# Interface substitutions in an antibody Fv modelled against Yersinia MyfA

The starting design was an antibody Fv that sat against a mostly strand-built surface of the Yersinia fimbrial protein MyfA, chiefly through its heavy-chain loops. No binding measurements entered this work; all structures and outcomes were predicted.

Target sequence: MNMKKFVKKPLAIAVLMLASGGMVNMVHAEPTVINSKDISATKTVKEGGSFSVEFKATENEIVSGKLDADTPAFHLVMSDSGEHKGWNVRPTGASEGGQMVSADGTRVDLHTNELSWDNDHWWIDDGSERVEATFFLAAGDEVKAGEYQFTGRVEEYVE

Starting design: VH: EVQLLESGGGLVQPGGSLRLSCAASGFTFSKHIMAWVRQAPGKGLEWVSRIRGSNGFTHYADSVKGRFTISRDNSKNTLYLQMNSLRAEDTAVYYCAGLAGPSDRGIRGPPQNFFAHWGQGTLVTVSS VL: DIQMTQSPSSLSASVGDRVTITCRASQSISYYLAWYQQKPGKAPKLLIYKASYLQTGVPSRFSGSGSGTEFSLTISGLQPDDFATYYCQQSNSLPWTFGQGTKVEIK

Backbone model:
């Protein structure tokens, strides 16, 4: 039997709740529910290939004000065991220009030491199976409190 | 300390060819976009060509497209400009230039599309 | 192509003066503008990038401002070392283009 790769469909969860009072515990010795909490999770099953990208906010807290040091904000991992030449990382939408953006429109520049810049995107010529980059806020920048988002596209290239 | 040193300039007749070289040191050459910028005598600056990390991604000004070829050899930290079918209007000092990259400390806010590093230039004179 | 127009083409000033050079783009270039200083017989040197950020080692008497289509370079308290030609350059899109230059001379 081949325990093959799973397709990339999220798992579904089903929790059935009856309306208050309407369900009442009328059926056959049913327990009385005294507390409930819905739970949900998604499990991704990746395509049976080697390409993957992980992009996450770093776990450190960032406090508003003038930054004393270069301060990590996001971490990117790009992986492919297949042959490739390198990667592009393109900021998109409000993040064009390489910025994270808050709901009120405040923009903060992102920096990285691992990737280079070309016109409107970061790039790296690196055929390694795994390439990582940390994006940070620069020492001396003034940062307002808020929830900031970065959106972008990762592209793998072979030429 | 970043250094860019051009060579290969000289006097050439119209229709002739010349190959410029630029020796680079003091930074990770392969991580920087490199370019040629020229300046005709008594005139301003003109971008000529640029090349990304390898020879597969190049761009040219319209005035030189089809006649000039930019290339690089990352194992030798060297940038090249092959100039063919030269014309009188190609007479200029040719500067090797590098865009800011990861090794440029103190640069704020990627993205950056500016010439952080310059050579001293090499003169090309195209005269009949 | 984006055309960059500098003004004035030249100016005369004394040590200690405040001078301002302007640069206009033919279409919006956001903040993607750099300023260069060039002395006779020398290569250009980056002064200011992203319209207003000083390159490492550039004296604080230099400042840049502007966005969109209108930009300026200001030298507050001109020094003898500042007599040179200044160029703006847009980096918003290829072809990258320069202004025509502004020569700052000793009065």
């Amino acid at each position: 039997m081949n325990m093959k790769k799973f397709v990339k469909k999220p798992l579904a969860i089903a929790v059935l709740m009856l309306a208050s009072g309407g369900m009442v515990n009328m059926v056959h010795a049913e327990p009385t529910v005294i507390n409930s909490k819905d739970i949900s999770a998604t499990k991704t099953v990746k395509e049976g290939g080697s390409f993957s990208v992980e992009f996450k906010a770093t776990e450190n807290e960032i406090v508003s004000g003038k930054l004393d040091a270069d301060t990590p904000a996001f971490h990117l991992v790009m992986s492919d065991s297949g042959e490739h030449k390198g990667w592009n990382v393109r900021p998109t939408g409000a993040s064009e220009g390489g910025q994270m953006v808050s709901a009120d429109g405040t923009r903060v520049d992102l920096h990285t030491n691992e990737l280079s810049w070309d016109n409107d995107h970061w790039w790296i010529d690196d055929g390694s199976e795994r390439v990582e980059a940390t994006f940070f806020l620069a020492a001396g920048d003034e940062v307002k409190a808020g929830e900031y988002q970065f959106t972008g596209r990762v592209e793998e290239y072979v030429e | 300390e970043v250094q860019l040193l051009e060579s290969g300039g000289g006097l050439v007749q119209p229709g002739g060819s010349l190959r410029l070289s630029c020796a680079a040191s003091g930074f990770t050459f392969s991580k920087h976009i490199m370019a040629w910028v020229r300046q005709a005598p008594g005139k301003g600056l003109e971008w000529v060509s640029r090349i990304r990390g390898s020879n597969g991604f190049t761009h040219y000004a319209d005035s030189v497209k089809g006649r000039f070829t930019i290339s690089r050899d990352n194992s030798k930290n060297t940038l090249y400009l092959q100039m063919n079918s030269l014309r009188a209007e190609d007479t200029a000092v040719y500067y090797c230039a590098g865009l800011a990259g990861p090794s440029d400390r103190g640069i704020r806010g990627p993205p950056q599309n500016f010439f952080a590093h310059w050579g001293q230039g090499t003169l090309v004179t195209v005269s009949s | 192509d984006i055309q960059m127009t500098q003004s004035p083409s030249s100016l005369s000033a004394s040590v200690g003066d405040r001078v301002t050079i302007t640069c206009r783009a033919s279409q919006s270039i956001s903040y993607y503008l750099a300023w260069y200083q060039q002395k006779p017989g020398k290569a250009p040197k980056l002064l200011i990038y992203k319209a207003s950020y000083l390159q490492t080692g550039v004296p604080s008497r230099f400042s840049g401002s502007g966005s969109g289509t209108e930009f300026s370079l200001t030298i507050s308290g001109l020094q003898p070392d500042d007599f040179a030609t200044y160029y703006c350059q847009q980096s918003n899109s290829l072809p990258w283009t320069f202004g025509q230059g502004t020569k700052v001379e000793i009065k």

Binder residues carry H: (heavy) or L: (light), target residues have no prefix, and numbering is sequential along each chain. In CDR-H2, H:Arg50 and H:Arg52 formed salt bridges with Asp118, while H:Ile33 of CDR-H1 rested against Asp118 and Trp123. CDR-H3 ran across His111, Ser116, Trp117 and Asn119, and L:Lys50 of CDR-L2 paired with Asp109.

Trial 1. The swaps were H:Lys31→Leu, H:Pro111→Thr and L:Tyr32→Lys. The lysine backbone had hydrogen-bonded to Ser116, the proline had rested on Trp117, and the tyrosine had grazed Gly97. Relative to the start, the predicted interaction was weaker. No reliable pose emerged, leaving the cause unresolved.

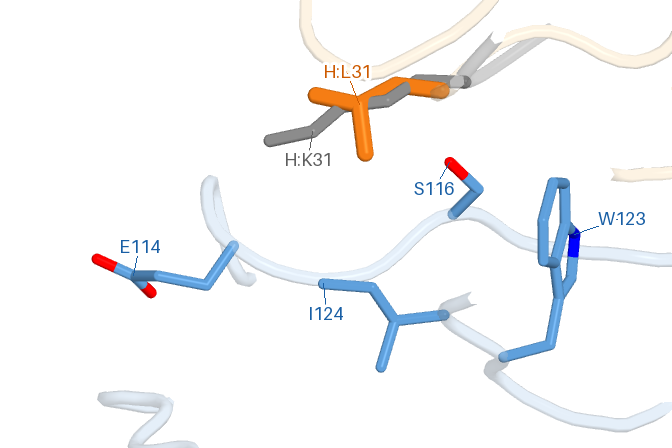
H:Lys31→Leu near Ser116 and Trp123, with the old side chain gray, the new one orange and target residues blue. In every panel, a dashed line is a polar contact in that particular model; the text counts only contacts that most of the models share.

Trial 2. CDR-H3 received H:Gly106→Lys, H:Arg108→Ile and H:Pro111→Gly. The glycine had made no stable contact, the arginine had brushed His111 and Asp141, and the proline had lain against Trp117. The variant was predicted to bind better and became the best design so far. H:Ile108 lightly touched Leu110 and His111, and the other new residues stayed free. The H:Gly109 backbone bond to His111 and the L:Lys50 salt bridge disappeared, so contacts did not explain the gain. A more flexible loop bearing a hydrophobic side chain may have settled more favorably.

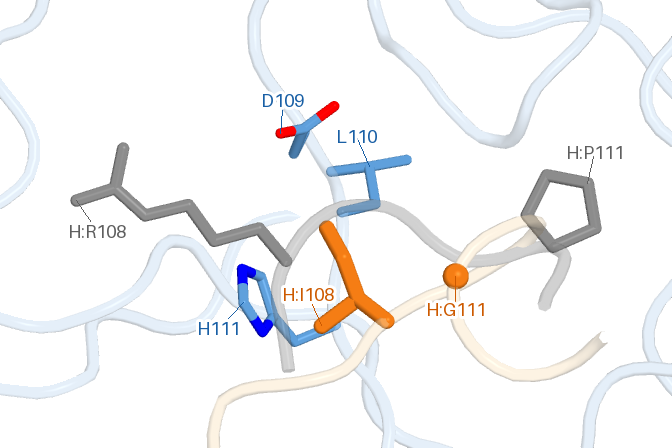
H:Arg108→Ile and H:Pro111→Gly near Asp109, Leu110 and His111, with the old binder laid onto the new pose.

Trial 3. H:Phe57→Tyr, H:Pro102→Ile and H:Gly109→Asp were combined. The phenylalanine had lacked a steady partner, the proline had skimmed Asn113, Leu115 and Ser116, and the glycine had brushed Trp117. Against the best design so far, the prediction was a much poorer binder. Its placement was uncertain; replacing both a proline and a glycine may have reshaped CDR-H3.

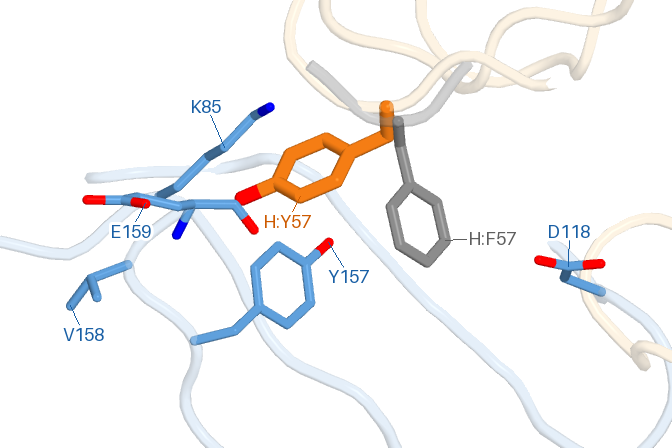
H:Phe57→Tyr near Lys85, Tyr157 and Glu159, with the variant laid onto the earlier pose.

Trial 4. H:Arg52→Gly accompanied L:Tyr31→Gln. The tyrosine had no lasting contact, whereas the arginine had bridged to Asp118, packed against it and Trp123, and hydrogen-bonded to Asn88, His121 and Tyr157. The change was computed to reduce affinity sharply. The complex could not be modelled reliably, plausibly because glycine supplied none of that network.

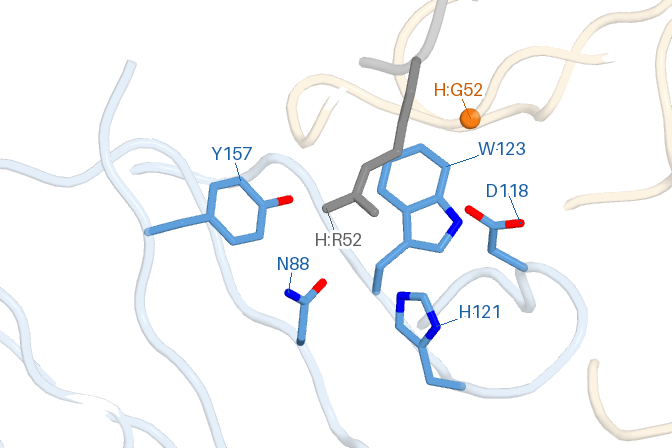
H:Arg52→Gly among Asn88, Asp118, His121, Trp123 and Tyr157.

Trial 5. The swaps were H:Ile108→Tyr, H:Gly109→Trp and L:Tyr32→Ser. The isoleucine had grazed Leu110 and His111, the glycine had grazed Trp117, and the tyrosine had been unengaged. The modelled interaction was much weaker than that of the best design so far. Both new rings merely brushed His111, although H:Pro110 now packed there and L:Lys50 regained its bridge to Asp109. The aromatics probably added bulk without finding a pocket.

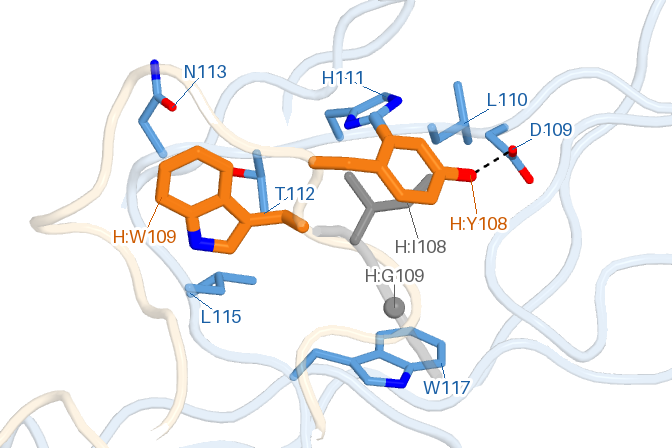
H:Ile108→Tyr and H:Gly109→Trp near Leu110, His111 and Trp117.

Trial 6. H:Arg50→Tyr came with H:Phe57→Trp and H:Arg105→Asn. Only H:Arg50 had held a steady contact, its salt bridge with Asp118. The variant was expected to bind about the same as the best design so far, and was not kept. H:Tyr50 hydrogen-bonded to and packed against Asp118, H:Trp57 met Tyr157, and H:Asn105 remained free. These contacts may have offset the lost charge pair.

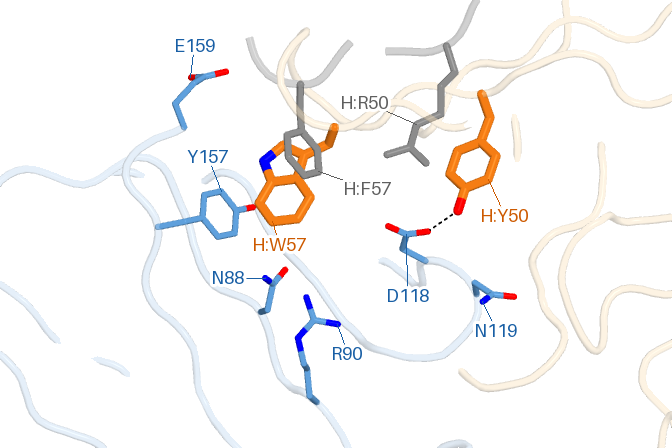
H:Phe57→Trp and H:Arg50→Tyr near Asp118 and Tyr157.

Trial 7. H:Ser30→Asp, H:Asn55→Gly and H:Ile108→Arg were introduced. The serine had skimmed Trp123, the isoleucine had skimmed Leu110 and His111, and the asparagine had no regular partner. Against the best design so far, this was predicted to leave a far poorer binder. Positions 30 and 55 were unengaged, but H:Arg108 packed against Ser116 and bonded through its backbone to Thr112 and Trp122, while H:Ser54 gained a bond to Asp125. These added contacts did not account for the decline.

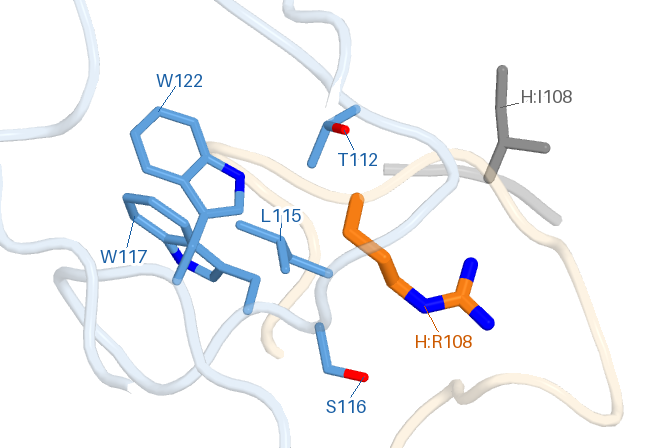
H:Ile108→Arg near Thr112, Ser116 and Trp122, with the old binder laid onto the new pose.

Trial 8. H:Ser30→Leu was paired with H:Asn113→Tyr. The serine had lightly touched Trp123, and the CDR-H3 asparagine had hydrogen-bonded to the Asn119 backbone. Predicted affinity fell steeply. No dependable pose was obtained; a large ring may not have fitted where a small amide approached the target's main chain.

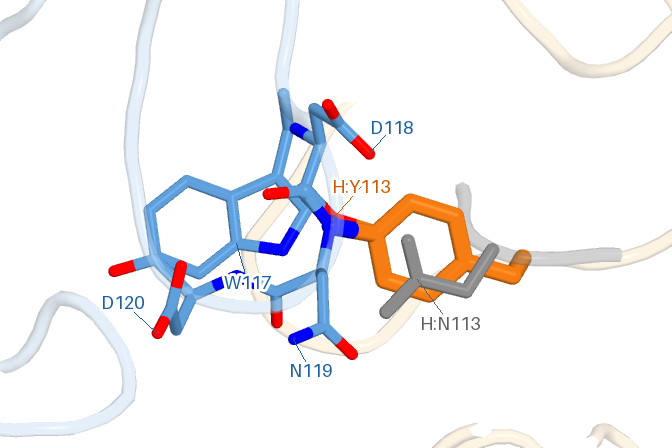
H:Asn113→Tyr near Trp117, Asp118 and Asn119.

Trial 9. The swaps were H:Pro110→Leu and L:Ser91→His. The proline had packed against Gly97 and Trp117, while the CDR-L3 serine had no persistent contact. Relative to the best design so far, the computed interaction was far weaker. The binder found no convincing placement. Proline may have braced the loop against Trp117, although the histidine could also have been responsible.

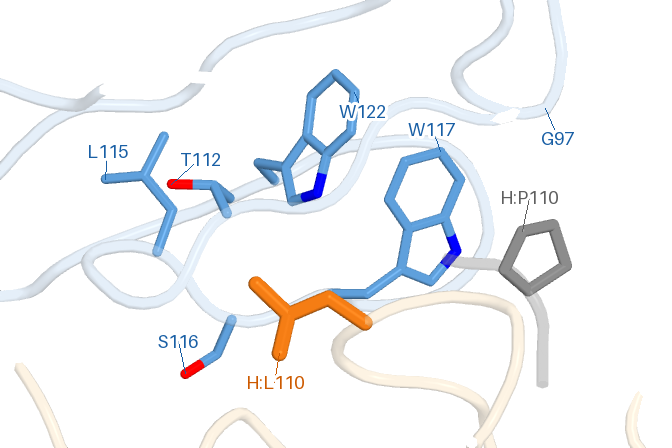
H:Pro110→Leu near Gly97 and Trp117, with the variant laid onto the earlier pose.

Trial 10. CDR-H3 received H:Gly101→Asn and H:Ile108→Arg. The glycine had been unengaged, and the isoleucine had brushed Leu110 and His111. The variant was predicted to bind worse than the best design so far. The pose shifted: H:Asn101 bonded to and packed against Ser116, H:Ser103 met Asn113, and H:Arg105 paired with Asp70 and lay on Phe136. H:Arg108 only grazed His111 and Asp141. As in trial 7, arginine may have suited this position less than isoleucine, but neither trial isolated it.

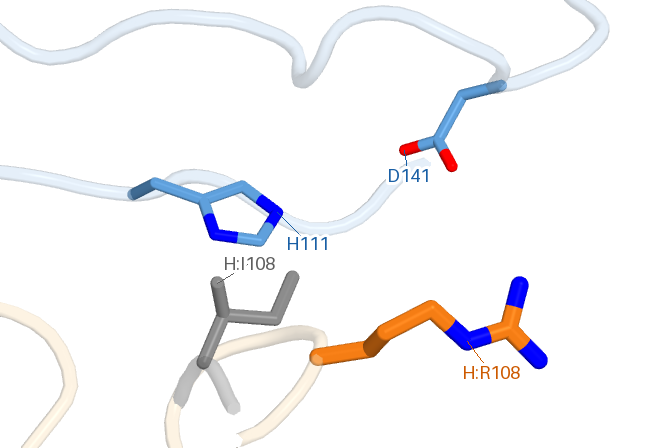
H:Ile108→Arg near His111 and Asp141, with the old binder laid onto the new pose.

Trial 11. H:Asn55→Ser in CDR-H2 and L:Gln55→Ala in CDR-L2 replaced residues without stable target contacts. The prediction was a better binder than the best design so far, and both swaps were carried forward. Neither new residue engaged MyfA, so any benefit was presumably indirect, perhaps through smaller side chains easing loop conformation.

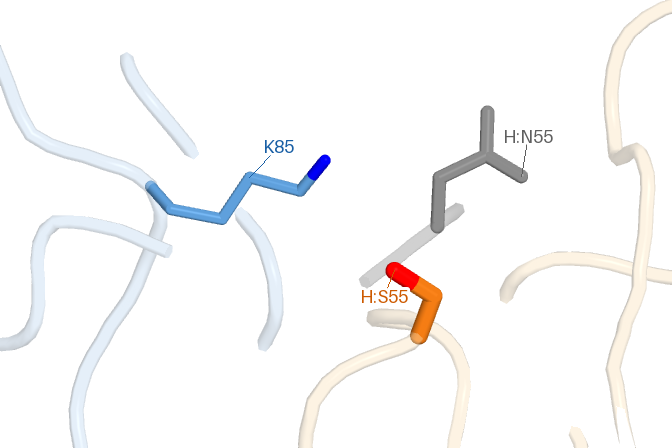
H:Asn55→Ser near Lys85.

Trial 12. H:Arg52→Val accompanied L:Tyr53→Ile. The arginine had maintained its network around Asp118, and the tyrosine had skimmed Ala139 and Asp141. The change was modelled as strongly affinity-reducing. The binding geometry was uncertain; like glycine, valine probably lacked the reach and charge to replace arginine.

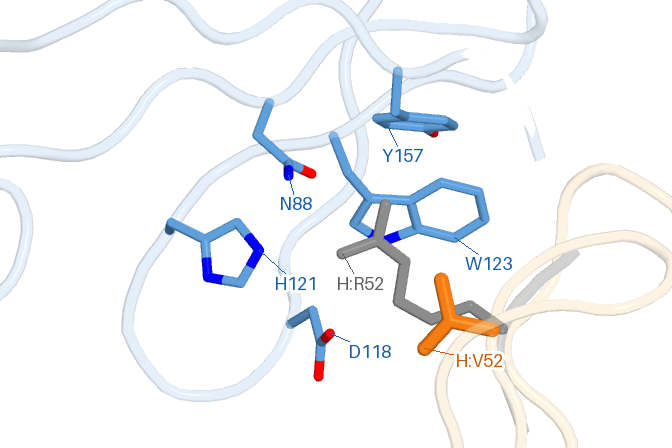
H:Arg52→Val near Asp118, Trp123 and Tyr157, with the variant laid onto the earlier pose.

Trial 13. The swaps were H:Gly53→Ser and H:Ile107→Lys. The glycine had grazed Trp123 and Asp125, while the CDR-H3 isoleucine had nestled among Asp70, His111, Thr112, Asn113, Phe136 and Ala138. The predicted interaction was about as strong as before, and the best design so far stood. H:Ser53 packed against Trp123 and bonded to Asp125. H:Lys107 packed less widely but bridged to Asp70 and bonded through its backbone to Asn113. Elsewhere, H:Gln112 settled on Trp117 and L:Lys50 lost a bond to His111. Polar gains may have balanced the losses.

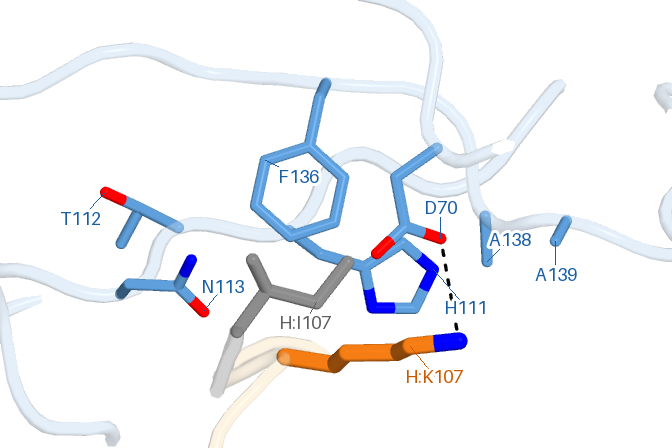
H:Ile107→Lys near Asp70, His111 and Phe136.

Trial 14. H:Gly53→Ser was combined with H:Asn113→Lys. The glycine had brushed Trp123 and Asp125; the asparagine had lain against Trp117 and bonded to the Trp117 and Asn119 backbones. The variant was expected to bind much worse than the best design so far. It yielded no trustworthy pose. Because the serine had been tolerated in trial 13, losing the asparagine was the likelier cause.

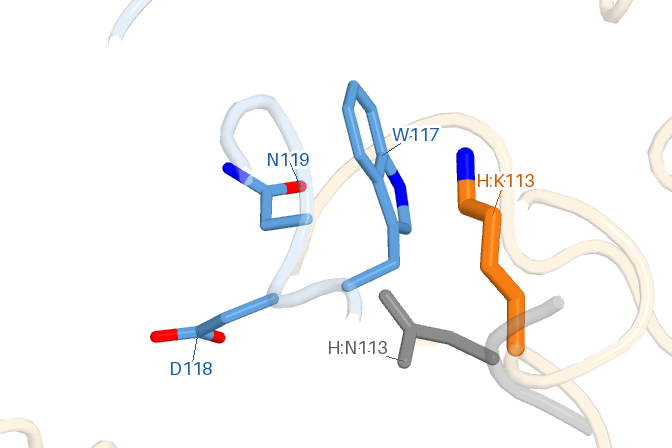
H:Asn113→Lys near Trp117, Asp118 and Asn119, with the variant laid onto the earlier pose.

Trial 15. H:Gln112→Asp came with L:Tyr53→Pro. The glutamine had lightly touched His111 and Trp117, and the tyrosine Ala139 and Asp141. Against the best design so far, the pair gave a better predicted binder and was retained. H:Asp112 kept the same glancing contacts, and L:Pro53 had no steady partner. Direct contacts offered no explanation, although both residues could have influenced loop shape.

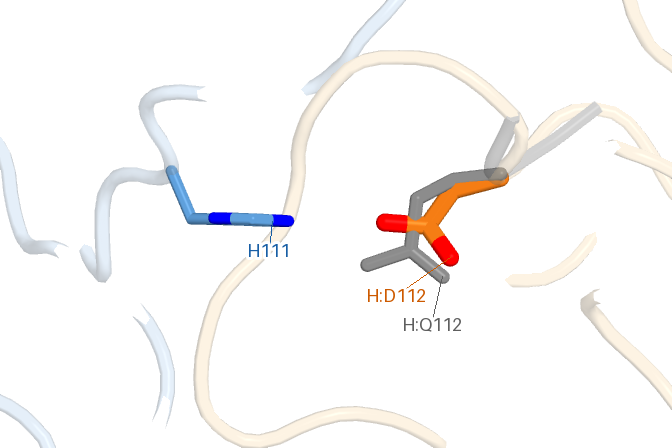
H:Gln112→Asp near His111.

Trial 16. H:Arg52→Tyr, H:Asn113→Arg and L:Leu94→Tyr were introduced. The arginine had held the Asp118 network, the asparagine had bonded to Trp117 and Asn119, and the CDR-L3 leucine had engaged Asn119 through packing and a backbone bond. Computed affinity dropped greatly. No credible pose remained, plausibly because neighboring anchors were altered together.

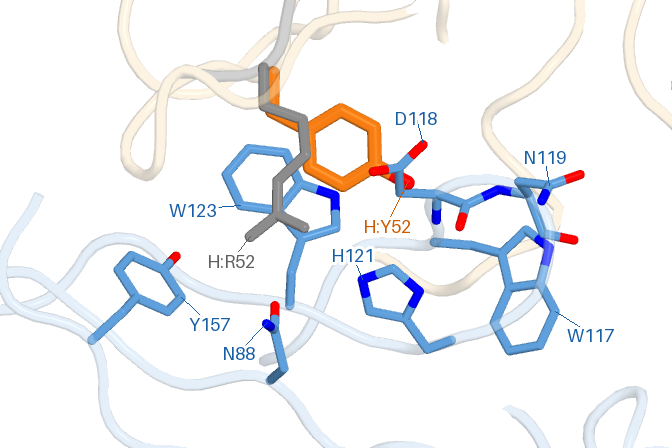
H:Arg52→Tyr near Asp118, His121 and Trp123, with the variant laid onto the earlier pose.

Trial 17. The swaps were H:Gly53→Arg and H:Ile108→Gln. The glycine had skimmed Trp123 and Asp125; the isoleucine by now packed against Ser116 and Trp117, its backbone bonded to Thr112 and Trp122. Relative to the best design so far, the predicted interaction was much weaker. H:Arg53 bridged to Asp125, lay on Tyr157 and bonded to the Glu159 backbone, but H:Ser54 lost its hold on Lys85 and Asp125. H:Gln108 kept the backbone bonds and Ser116, yet neither it nor H:Asn113 packed against Trp117. These losses may have outweighed the new salt bridge.

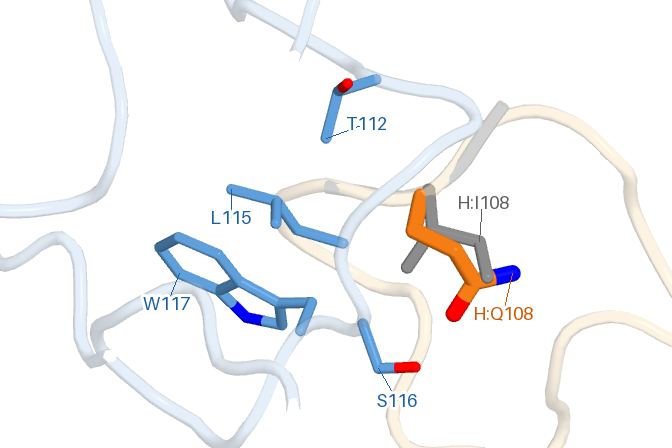
H:Ile108→Gln near Thr112, Ser116 and Trp117.

The best design overall came from trial 15 and was predicted to bind far better than the start, with a confidently modelled interface. It carried H:Asn55→Ser, H:Gly106→Lys, H:Arg108→Ile, H:Pro111→Gly, H:Gln112→Asp, L:Tyr53→Pro and L:Gln55→Ala.

Final design: VH: EVQLLESGGGLVQPGGSLRLSCAASGFTFSKHIMAWVRQAPGKGLEWVSRIRGSSGFTHYADSVKGRFTISRDNSKNTLYLQMNSLRAEDTAVYYCAGLAGPSDRKIIGPGDNFFAHWGQGTLVTVSS VL: DIQMTQSPSSLSASVGDRVTITCRASQSISYYLAWYQQKPGKAPKLLIYKASPLATGVPSRFSGSGSGTEFSLTISGLQPDDFATYYCQQSNSLPWTFGQGTKVEIK

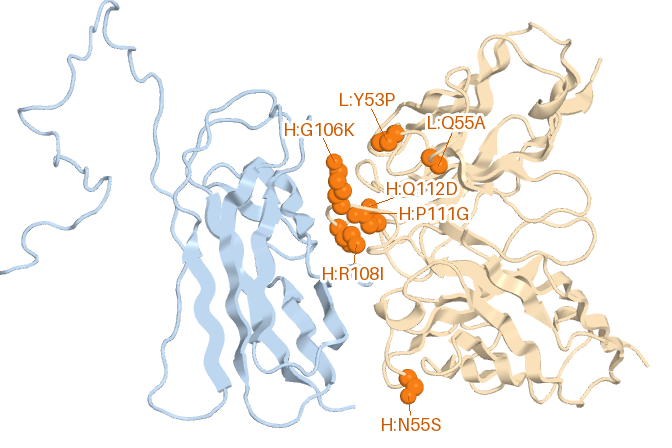
The final complex, with the target pale blue, the binder pale orange and side chains differing from the start as orange spheres.

Because swaps were always grouped, preferences at individual positions remained inferences. In CDR-H2, the predictions favored the long, positively charged H:Arg52 at Asp118, supported by H:Arg50 and the hydrophobic H:Ile33 of CDR-H1, with H:Ser54 at Lys85 and Asp125 and the aromatic H:Phe57 on Tyr157. In CDR-H3, they favored nonpolar H:Ile108 and H:Pro110 against Trp117, H:Ile107 beside Phe136, and the small amide of H:Asn113 on the target's backbone. The light chain completed the interface with L:Tyr31 and L:Tyr32 bonded to Asp109, L:Lys50 to His111, and L:Leu94 to Asn119.

Tyrosine in place of H:Arg50 and lysine in place of H:Ile107 appeared tolerable, each finding an aspartate. The predictions disfavored every combination that replaced H:Arg52, H:Ile108, H:Pro110 or H:Asn113, even when new salt bridges formed. They favored keeping those anchors and adjusting the loop residues around them.